# Shaping a nanobody against ThiS

The target is ThiS from Oceanospirillaceae, a small sulfur carrier protein used in thiamine biosynthesis. The binding site spans a helix, several strands and the loops between them.

Target sequence: MRLIINGEPYECRVYPGSLLALLQQLGFLSDDATAFSMRFVVALNQHIISSSRYASTALQEDDCIDVLSVITGG

Starting nanobody: QVQLVESGGGLVQSGDSLRLSCTASGRTSSLTIMGWYRQAPGKRRELVADIFSNGRLNYADSVKGRFTISRDNTKDTVYLQMNSLKPEDTAVYYCNAFDRRTIKFYWGKGTQVTVSS

Computed backbone of the complex, before any changes:
């Protein structure tokens, strides 16, 4: 499955069944779905997806995923 | 911020083996995916193998059973052991990594593998 992540093509070889699985593959979430020390916001095709919906959000070929880290302090 | 340097490419005959190495330098502590892609002339770049930070491995169907990806204990170097090479494996092989901190994919310059019949 091919996705667009922050504007770059990414070839998923493990077909993530959900946005949750993709975020775990990229290393933004642990296997138990907790965030590492980094806060972030995720958009799928320009629509913000809340963390409660990551597991129920399916991915399709050529979906555009934008991940933005939340910067706190300087 | 992250640089990837491949080595180990060359000209070999069908049935031979090669081992590719990719060493990451710079700020490497946030690399969560490392792997190999390849591109033959006139073809799209295709995945060969990835290794994830959780230890999961993934291979393209065309290389399963012949190629093995592995990672150094330090996680700064990834290897691709390529056995039973075929002429269709001829390509430029690129190291690839994903950095969760910069949210970017990094690519090496590539190393040529040529398998003669």
């Amino acid at each position: 499955m091919r996705l667009i992540i922050n504007g770059e093509p990414y070839e998923c070889r493990v077909y993530p069944g959900s946005l949750l699985a993709l975020l775990q593959q990229l290393g933004f979430l642990s296997d138990d779905a907790t965030a590492f020390s980094m806060r972030f916001v995720v958009a799928l095709n320009q629509h913000i997806i809340s963390s409660s919906r990551y597991a129920s959000t399916a991915l399709q070929e050529d979906d555009c995923i934008d991940v933005l880290s939340v910067i706190t302090g300087g | 911020q992250v640089q990837l340097v491949e080595s180990g490419g060359g000209l070999v005959q069908s049935g031979d083996s090669l081992r590719l190495s990719c060493t990451a330098s710079g700020r490497t502590s946030s690399l969560t995916i490392m792997g190999w892609y390849r591109q033959a002339p006139g073809k799209r770049r295709e995945l060969v193998a990835d290794i994830f930070s959780n230890g999961r491995l993934n291979y393209a169907d065309s290389v399963k059973g012949r190629f093995t990806i592995s990672r150094d204990n330090t996680k700064d170097t990834v290897y691709l052991q390529m056995n039973s090479l075929k002429p269709e494996d001829t390509a430029v092989y690129y190291c690839n990594a994903f950095d969760r901190r910069t949210i970017k994919f990094y690519w090496g310059k590539g190393t040529q593998v040529t398998v003669s019949s």

Every structure and every change in binding here comes from computation, not experiment. Residues are numbered sequentially along each chain, not by an antibody scheme.

The site combines the target's hydrophobic Tyr10, Leu26, Phe28, Phe36 and Val67 with its polar Asn6, Glu8, Glu11, Arg13 and Gln25. At the start, the binder's CDR1 lies against Tyr10, Leu26 and Gly27, its CDR2 meets Arg13, Val14 and Gln25, and its CDR3 reaches across Phe28 and the nearby strands. Each variant is made from the best design so far, called the working design, and compared with it.

## F98M

Does F98M improve complementarity with the target? No, predicted binding worsens. The binder's Phe98, in CDR3, rests against the target's Leu26 and Phe28, whereas with methionine no reliable arrangement of the complex emerges. A flexible chain probably fills this hydrophobic patch less well than a flat ring.

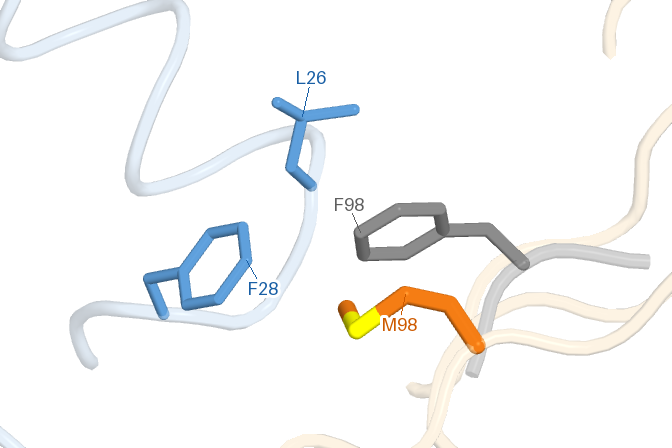
F98M is shown near the target's Leu26 and Phe28, with the old side chain gray, the new one orange and target residues blue. Only one of the repeated predictions is pictured each time, with dashes for its possible hydrogen bonds; the text follows the consensus of the predictions, so the two can differ.

## F98Y

Would you expect F98Y to destabilise the complex? Yes, the complex is predicted to be less stable. Tyrosine keeps the ring that meets the target's Leu26 and Phe28, yet the binder's placement becomes uncertain. The added hydroxyl may lack room or a hydrogen-bond partner.

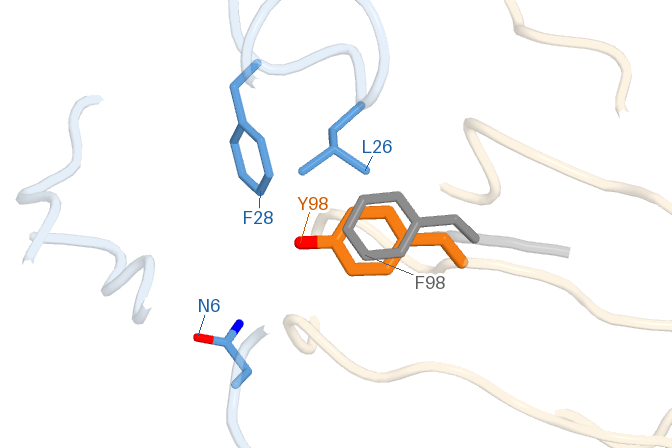
F98Y is shown with the target's Asn6, Leu26 and Phe28.

## K104A

Imagine a binder that differs from the working design only by K104A: how would its affinity compare? Predicted affinity is roughly unchanged. Neither lysine nor alanine at this CDR3 position keeps steady contact with the target. The neighbouring Ile103 loses its contact with the target's Asn6 at no evident cost, and the starting design stays.

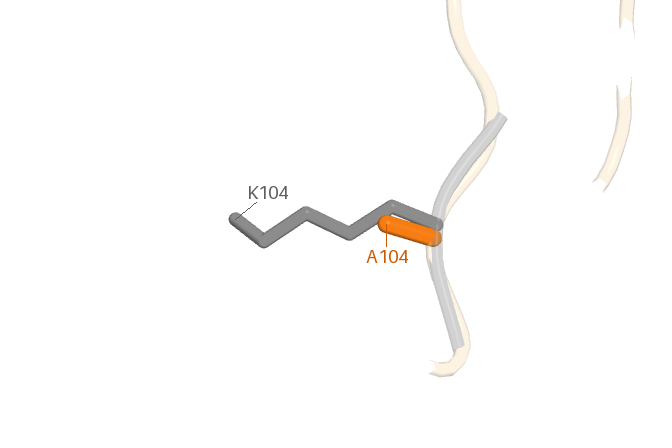
K104A is shown with no target residue close enough to draw.

## F105M

Is F105M an improvement or a regression? It is a predicted regression. The binder's Phe105, in CDR3, lies against the target's Glu8 and Tyr10, and the methionine variant cannot be placed with confidence. This strand surface seems to need a broad, rigid partner.

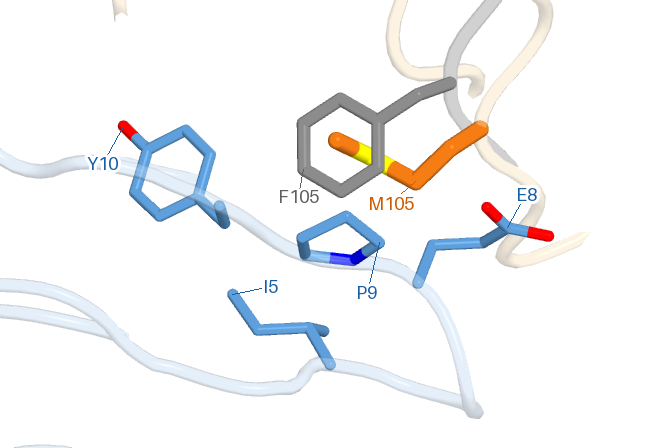
F105M is shown with the target's Ile5, Glu8, Pro9 and Tyr10.

## S53M

Might S53M be expected to bind more poorly? No, it is predicted to bind better. The binder's Ser53, in CDR2, has no lasting contact, while the longer methionine reaches the target's Phe36. Methionine pairs well with aromatic rings, which plausibly explains the gain. S53M joins the working design.

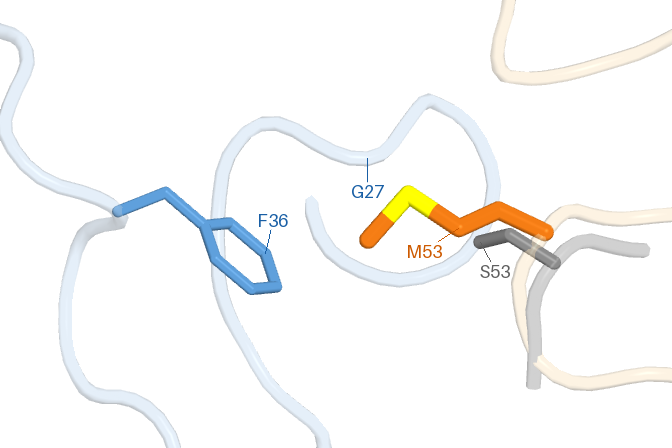
S53M is shown with the target's Gly27 and Phe36.

## I33V

Does I33V weaken the interaction? No, the modelled interaction tightens greatly. In CDR1, Ile33 touches the target's Tyr10 and Leu26, while valine, one carbon smaller, touches only Leu26.

Elsewhere, the binder's framework Tyr37 gains a hydrogen bond to the backbone of the target's Glu11, and its Leu47 gains contact with the target's Cys12, although its Asn58 loses the target's Val14. Trimming the side chain may let the framework settle against that strand. I33V is carried forward.

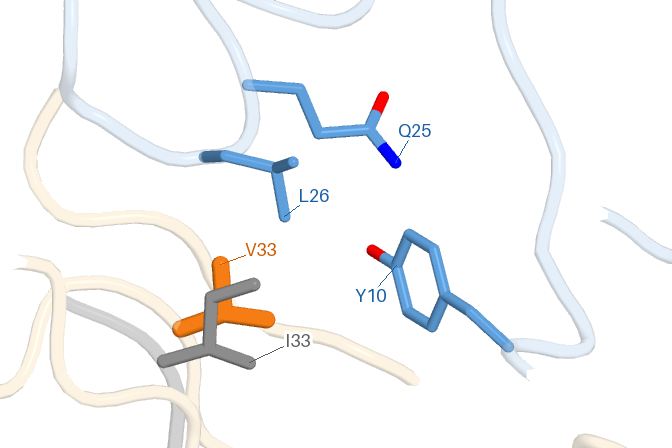
I33V is shown with the target's Tyr10, Gln25 and Leu26.

## R100K

Does R100K make for a better fit? No, predicted binding becomes far worse. The binder's Arg100, in CDR3, hydrogen-bonds to the backbone of the target's Gly27 and lies against Phe28 and Phe36. Lysine keeps the charge but gives no dependable model of the complex. Arginine's flat guanidinium group, able to donate hydrogen bonds and sit against rings, is probably what matters.

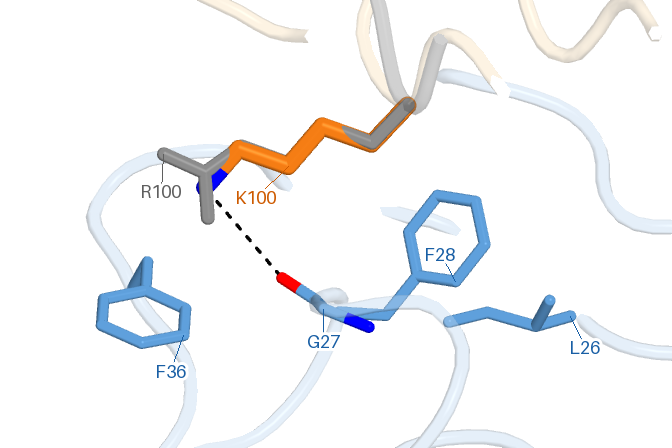
R100K is shown with the target's Leu26, Gly27, Phe28 and Phe36.

## V33L

Would you expect V33L to destabilise the complex? Yes, a large loss of stability is predicted. The binder's Val33 touches the target's Leu26, but leucine leans on Tyr10 instead, and the binder's Leu47 shifts from the target's Cys12 to Glu11. Both leucine and isoleucine reach Tyr10 and fare worse than valine, suggesting that extra bulk here disturbs how the binder sits.

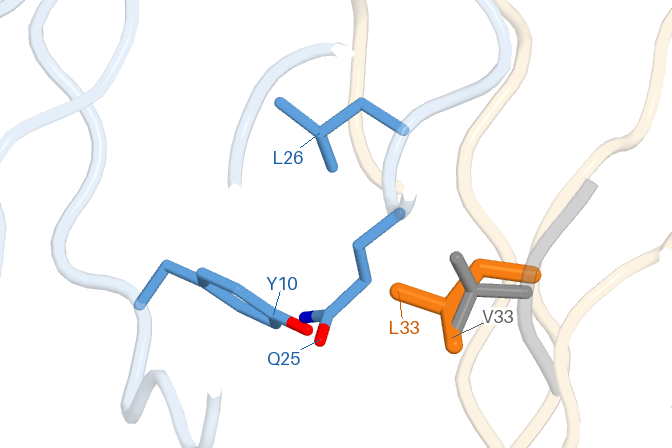
V33L is shown with the target's Tyr10, Gln25 and Leu26.

## F98Y with Val33 and Met53 in place

If F98Y is the only change to the current working design, how does affinity compare? Predicted affinity is far lower. Phe98 still meets the target's Leu26 and Phe28, and tyrosine again leaves the binding geometry unresolved. Seeing this in two backgrounds supports the inference that the patch wants a nonpolar ring.

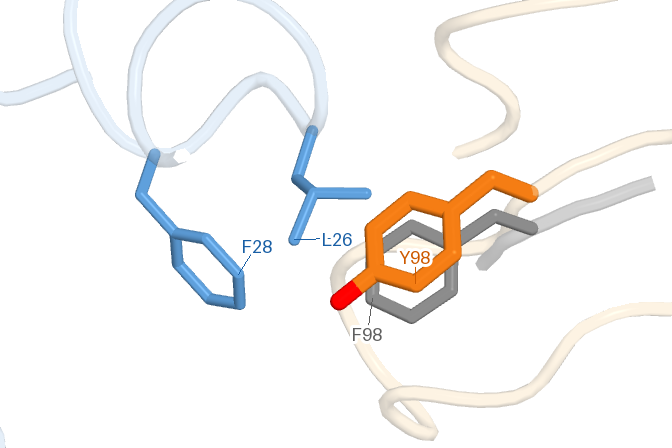
F98Y is shown with the target's Leu26 and Phe28.

## R56P

Is R56P a step forward or back? The prediction is a large step back. The binder's Arg56, in CDR2, hydrogen-bonds to the target's Gln25, whereas proline makes no steady contact. The binder's Asn58 also loses its hydrogen bond to the backbone of the target's Arg13. Besides removing a donor, proline restricts the backbone and may distort the loop.

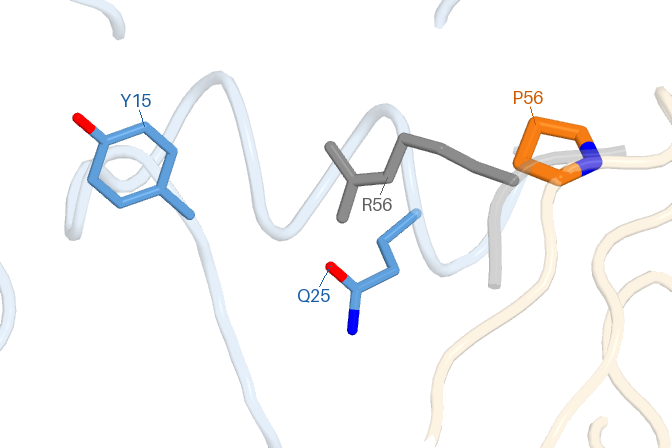
R56P is shown with the target's Tyr15 and Gln25.

## F52H

Might F52H bind more poorly? No, predicted binding is similar. The binder's Phe52, in CDR2, rests on the target's Gln25. Histidine keeps that contact and adds hydrogen bonds to the backbone of Gln24 and Gln25, while the binder's Asp50 also bonds to Gln25.

However, the binder's Val33 loses the target's Leu26, and its Asn58 loses both packing and hydrogen bonding with the target's Arg13. Gains and losses appear to cancel, and Phe52 stays.

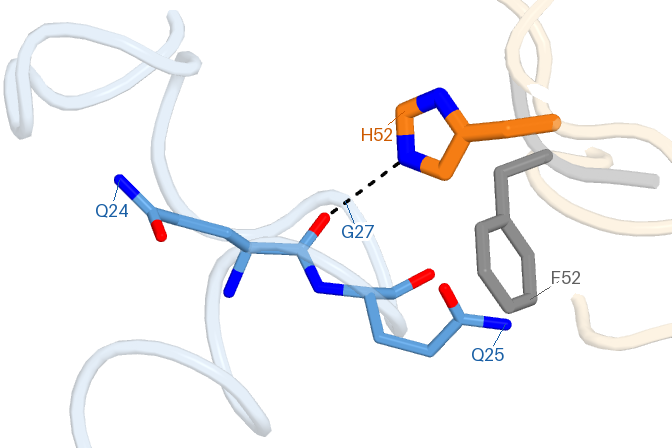
F52H is shown with the target's Gln24, Gln25 and Gly27.

## F52L

Does F52L weaken the interaction? No, it is predicted to tighten. Like phenylalanine, leucine sits against the target's Gln25. The binder's Asn54 gains contact with the target's Asp31, and its Phe105 with the target's Leu26.

Three contacts disappear: the binder's Val33 with the target's Leu26, Met53 with the target's Phe36, and Asn58's hydrogen bond to the target's Arg13 backbone. This exchange does not clearly explain the gain, though a side chain without a ring may fit more easily. F52L enters the working design.

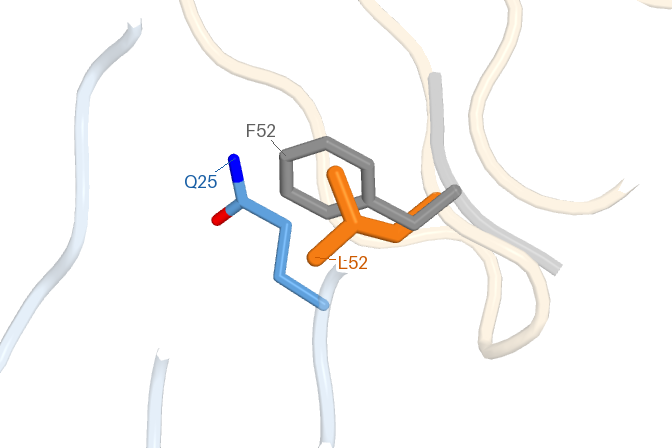
F52L is shown with the target's Gln25.

## Y59H

Does Y59H improve complementarity? No, predicted binding is essentially unchanged. The binder's Tyr59, in CDR2, uses its backbone to hydrogen-bond to the target's Arg13, while histidine only grazes that residue. The bond seems to contribute little on its own, and Tyr59 is retained.

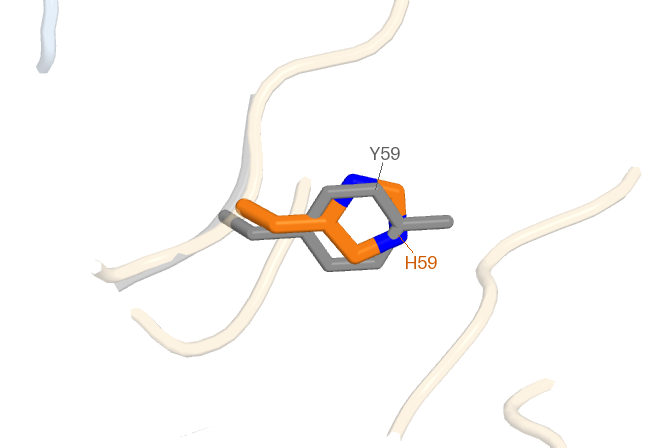
Y59H is shown with no target residue near enough to draw.

## I103H

Would you expect I103H to destabilise the complex? Yes, lower stability is predicted. The binder's Ile103, in CDR3, nestles against the target's Asn6, Phe28 and Val67. Histidine touches Phe28, Val67 and Leu68 and hydrogen-bonds to Asn6 and the Val67 backbone, while the binder's Arg100 loses the target's Met38. The new bonds may not repay the cost of moving a polar ring out of water into largely hydrophobic surroundings.

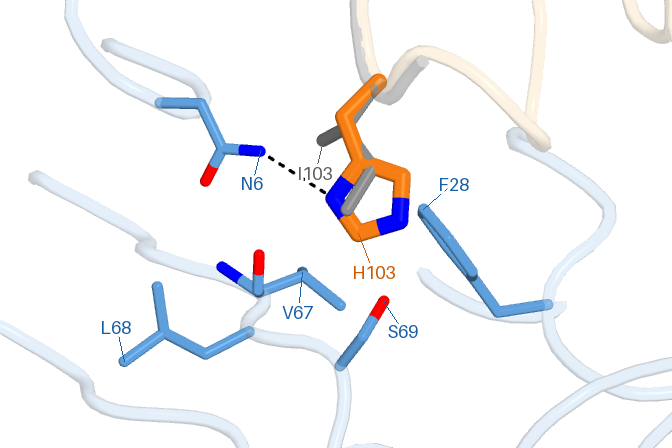
I103H is shown with the target's Asn6, Phe28, Val67, Leu68 and Ser69.

## N58R

Picture the working design with only N58R added: how would its affinity compare? It is predicted to be much lower. The binder's Asn58, in CDR2, sits against the target's Arg13, and with arginine in its place no trustworthy complex emerges. Crowding and repulsion between the two positive side chains are likely causes.

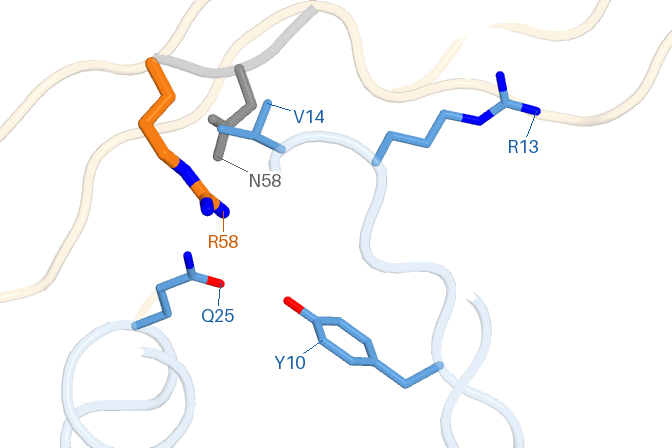
N58R is shown with the target's Tyr10, Arg13, Val14 and Gln25.

## L52S

Is L52S an improvement or a regression? It is a large predicted regression. The binder's Leu52 covers the target's Gln25, which serine scarcely reaches, although the binder's Asp50 gains a hydrogen bond to it.

The binder's Tyr37 and Tyr59 lose their hydrogen bonds to the target's Glu11 and Arg13, respectively, and its Leu47 moves from the target's Cys12 to Glu11 and Arg13. Serine is probably too short to brace the binder against the helix.

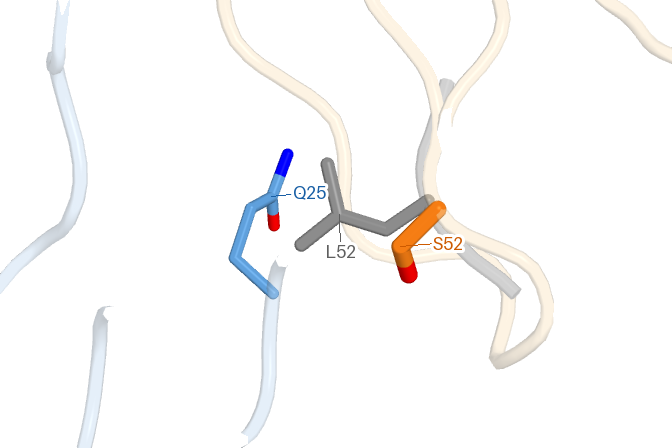
L52S is shown with the target's Gln25.

## F105K

Might F105K be expected to bind more poorly? Yes, much poorer binding is predicted. The binder's Phe105 now contacts the target's Ile5, Glu8, Tyr10 and Leu26, and its backbone hydrogen-bonds to Glu8. Lysine could in principle pair with that glutamate, but the variant has no well-defined placement. As with methionine, a flexible chain seems unable to replace the ring.

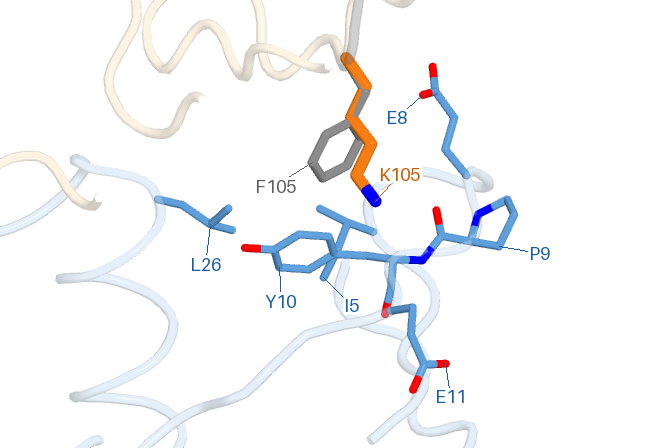
F105K, laid onto the earlier design's pose, is shown with the target's Ile5, Glu8, Pro9, Tyr10, Glu11 and Leu26.

## L52Q

Does L52Q weaken the interaction? No, the modelled interaction is essentially unaffected. Glutamine keeps leucine's contact with the target's Gln25 and adds a hydrogen bond to it. The binder's Arg56 gains a salt bridge with the target's Asp31, and its Asn58 regains the bond to the target's Arg13 backbone. These additions bring no clear advantage, suggesting that size matters more than polarity here. Leu52 stays.

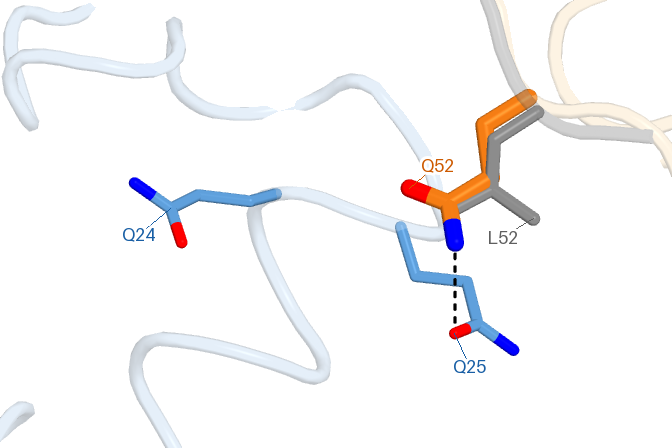
L52Q is shown with the target's Gln24 and Gln25.

## The resulting design

The best design overall carries I33V/F52L/S53M. It is predicted to bind far better than the starting nanobody, and its interface is modelled with confidence.

Final sequence: QVQLVESGGGLVQSGDSLRLSCTASGRTSSLTVMGWYRQAPGKRRELVADILMNGRLNYADSVKGRFTISRDNTKDTVYLQMNSLKPEDTAVYYCNAFDRRTIKFYWGKGTQVTVSS

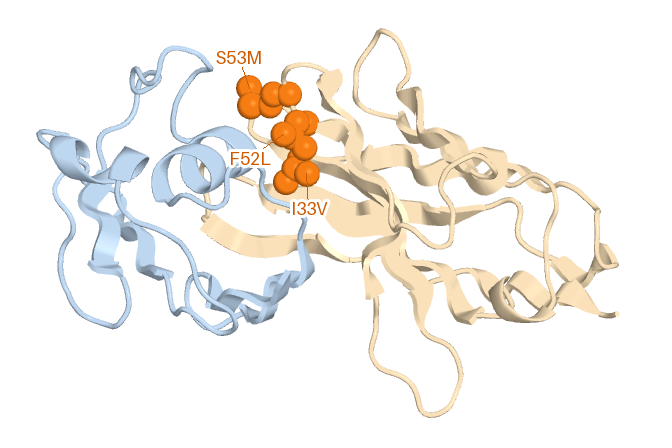
The whole final complex is shown with the target pale blue, the binder pale orange and the side chains that differ from the start as orange spheres.

## What ThiS wants from a binder

The predictions favor a CDR3 that covers the target's hydrophobic surface. That means phenylalanine at binder position 98 against Leu26 and Phe28, another at 105 against Ile5, Tyr10 and Leu26, and isoleucine at 103 beside Phe28 and Val67. Arginine at 100 bonds to the target's Gly27 backbone while lying against its aromatic rings.

Around this core, they favor a small valine at binder position 33, a medium-sized leucine or glutamine at 52 against the target's Gln25, and asparagine at 58 beside the target's Arg13. Methionine is preferred to serine at 53, although its contact with the target's Phe36 does not persist. Positions 59 and 104 tolerate the edits tried.

The final model also has hydrogen bonds from the binder's Thr32 and Tyr37 to the target's Leu26 and Glu11 backbones, and salt bridges from its Arg44 and Asp61 to the target's Glu11 and Arg13. No variant tests these positions.

The predictions argue against flexible chains at binder positions 98 and 105, added polarity at 98 or 103, lysine at 100, extra bulk at 33, serine at 52, proline at 56 and arginine at 58. Overall, they appear to reward a close fit more than additional hydrogen bonds.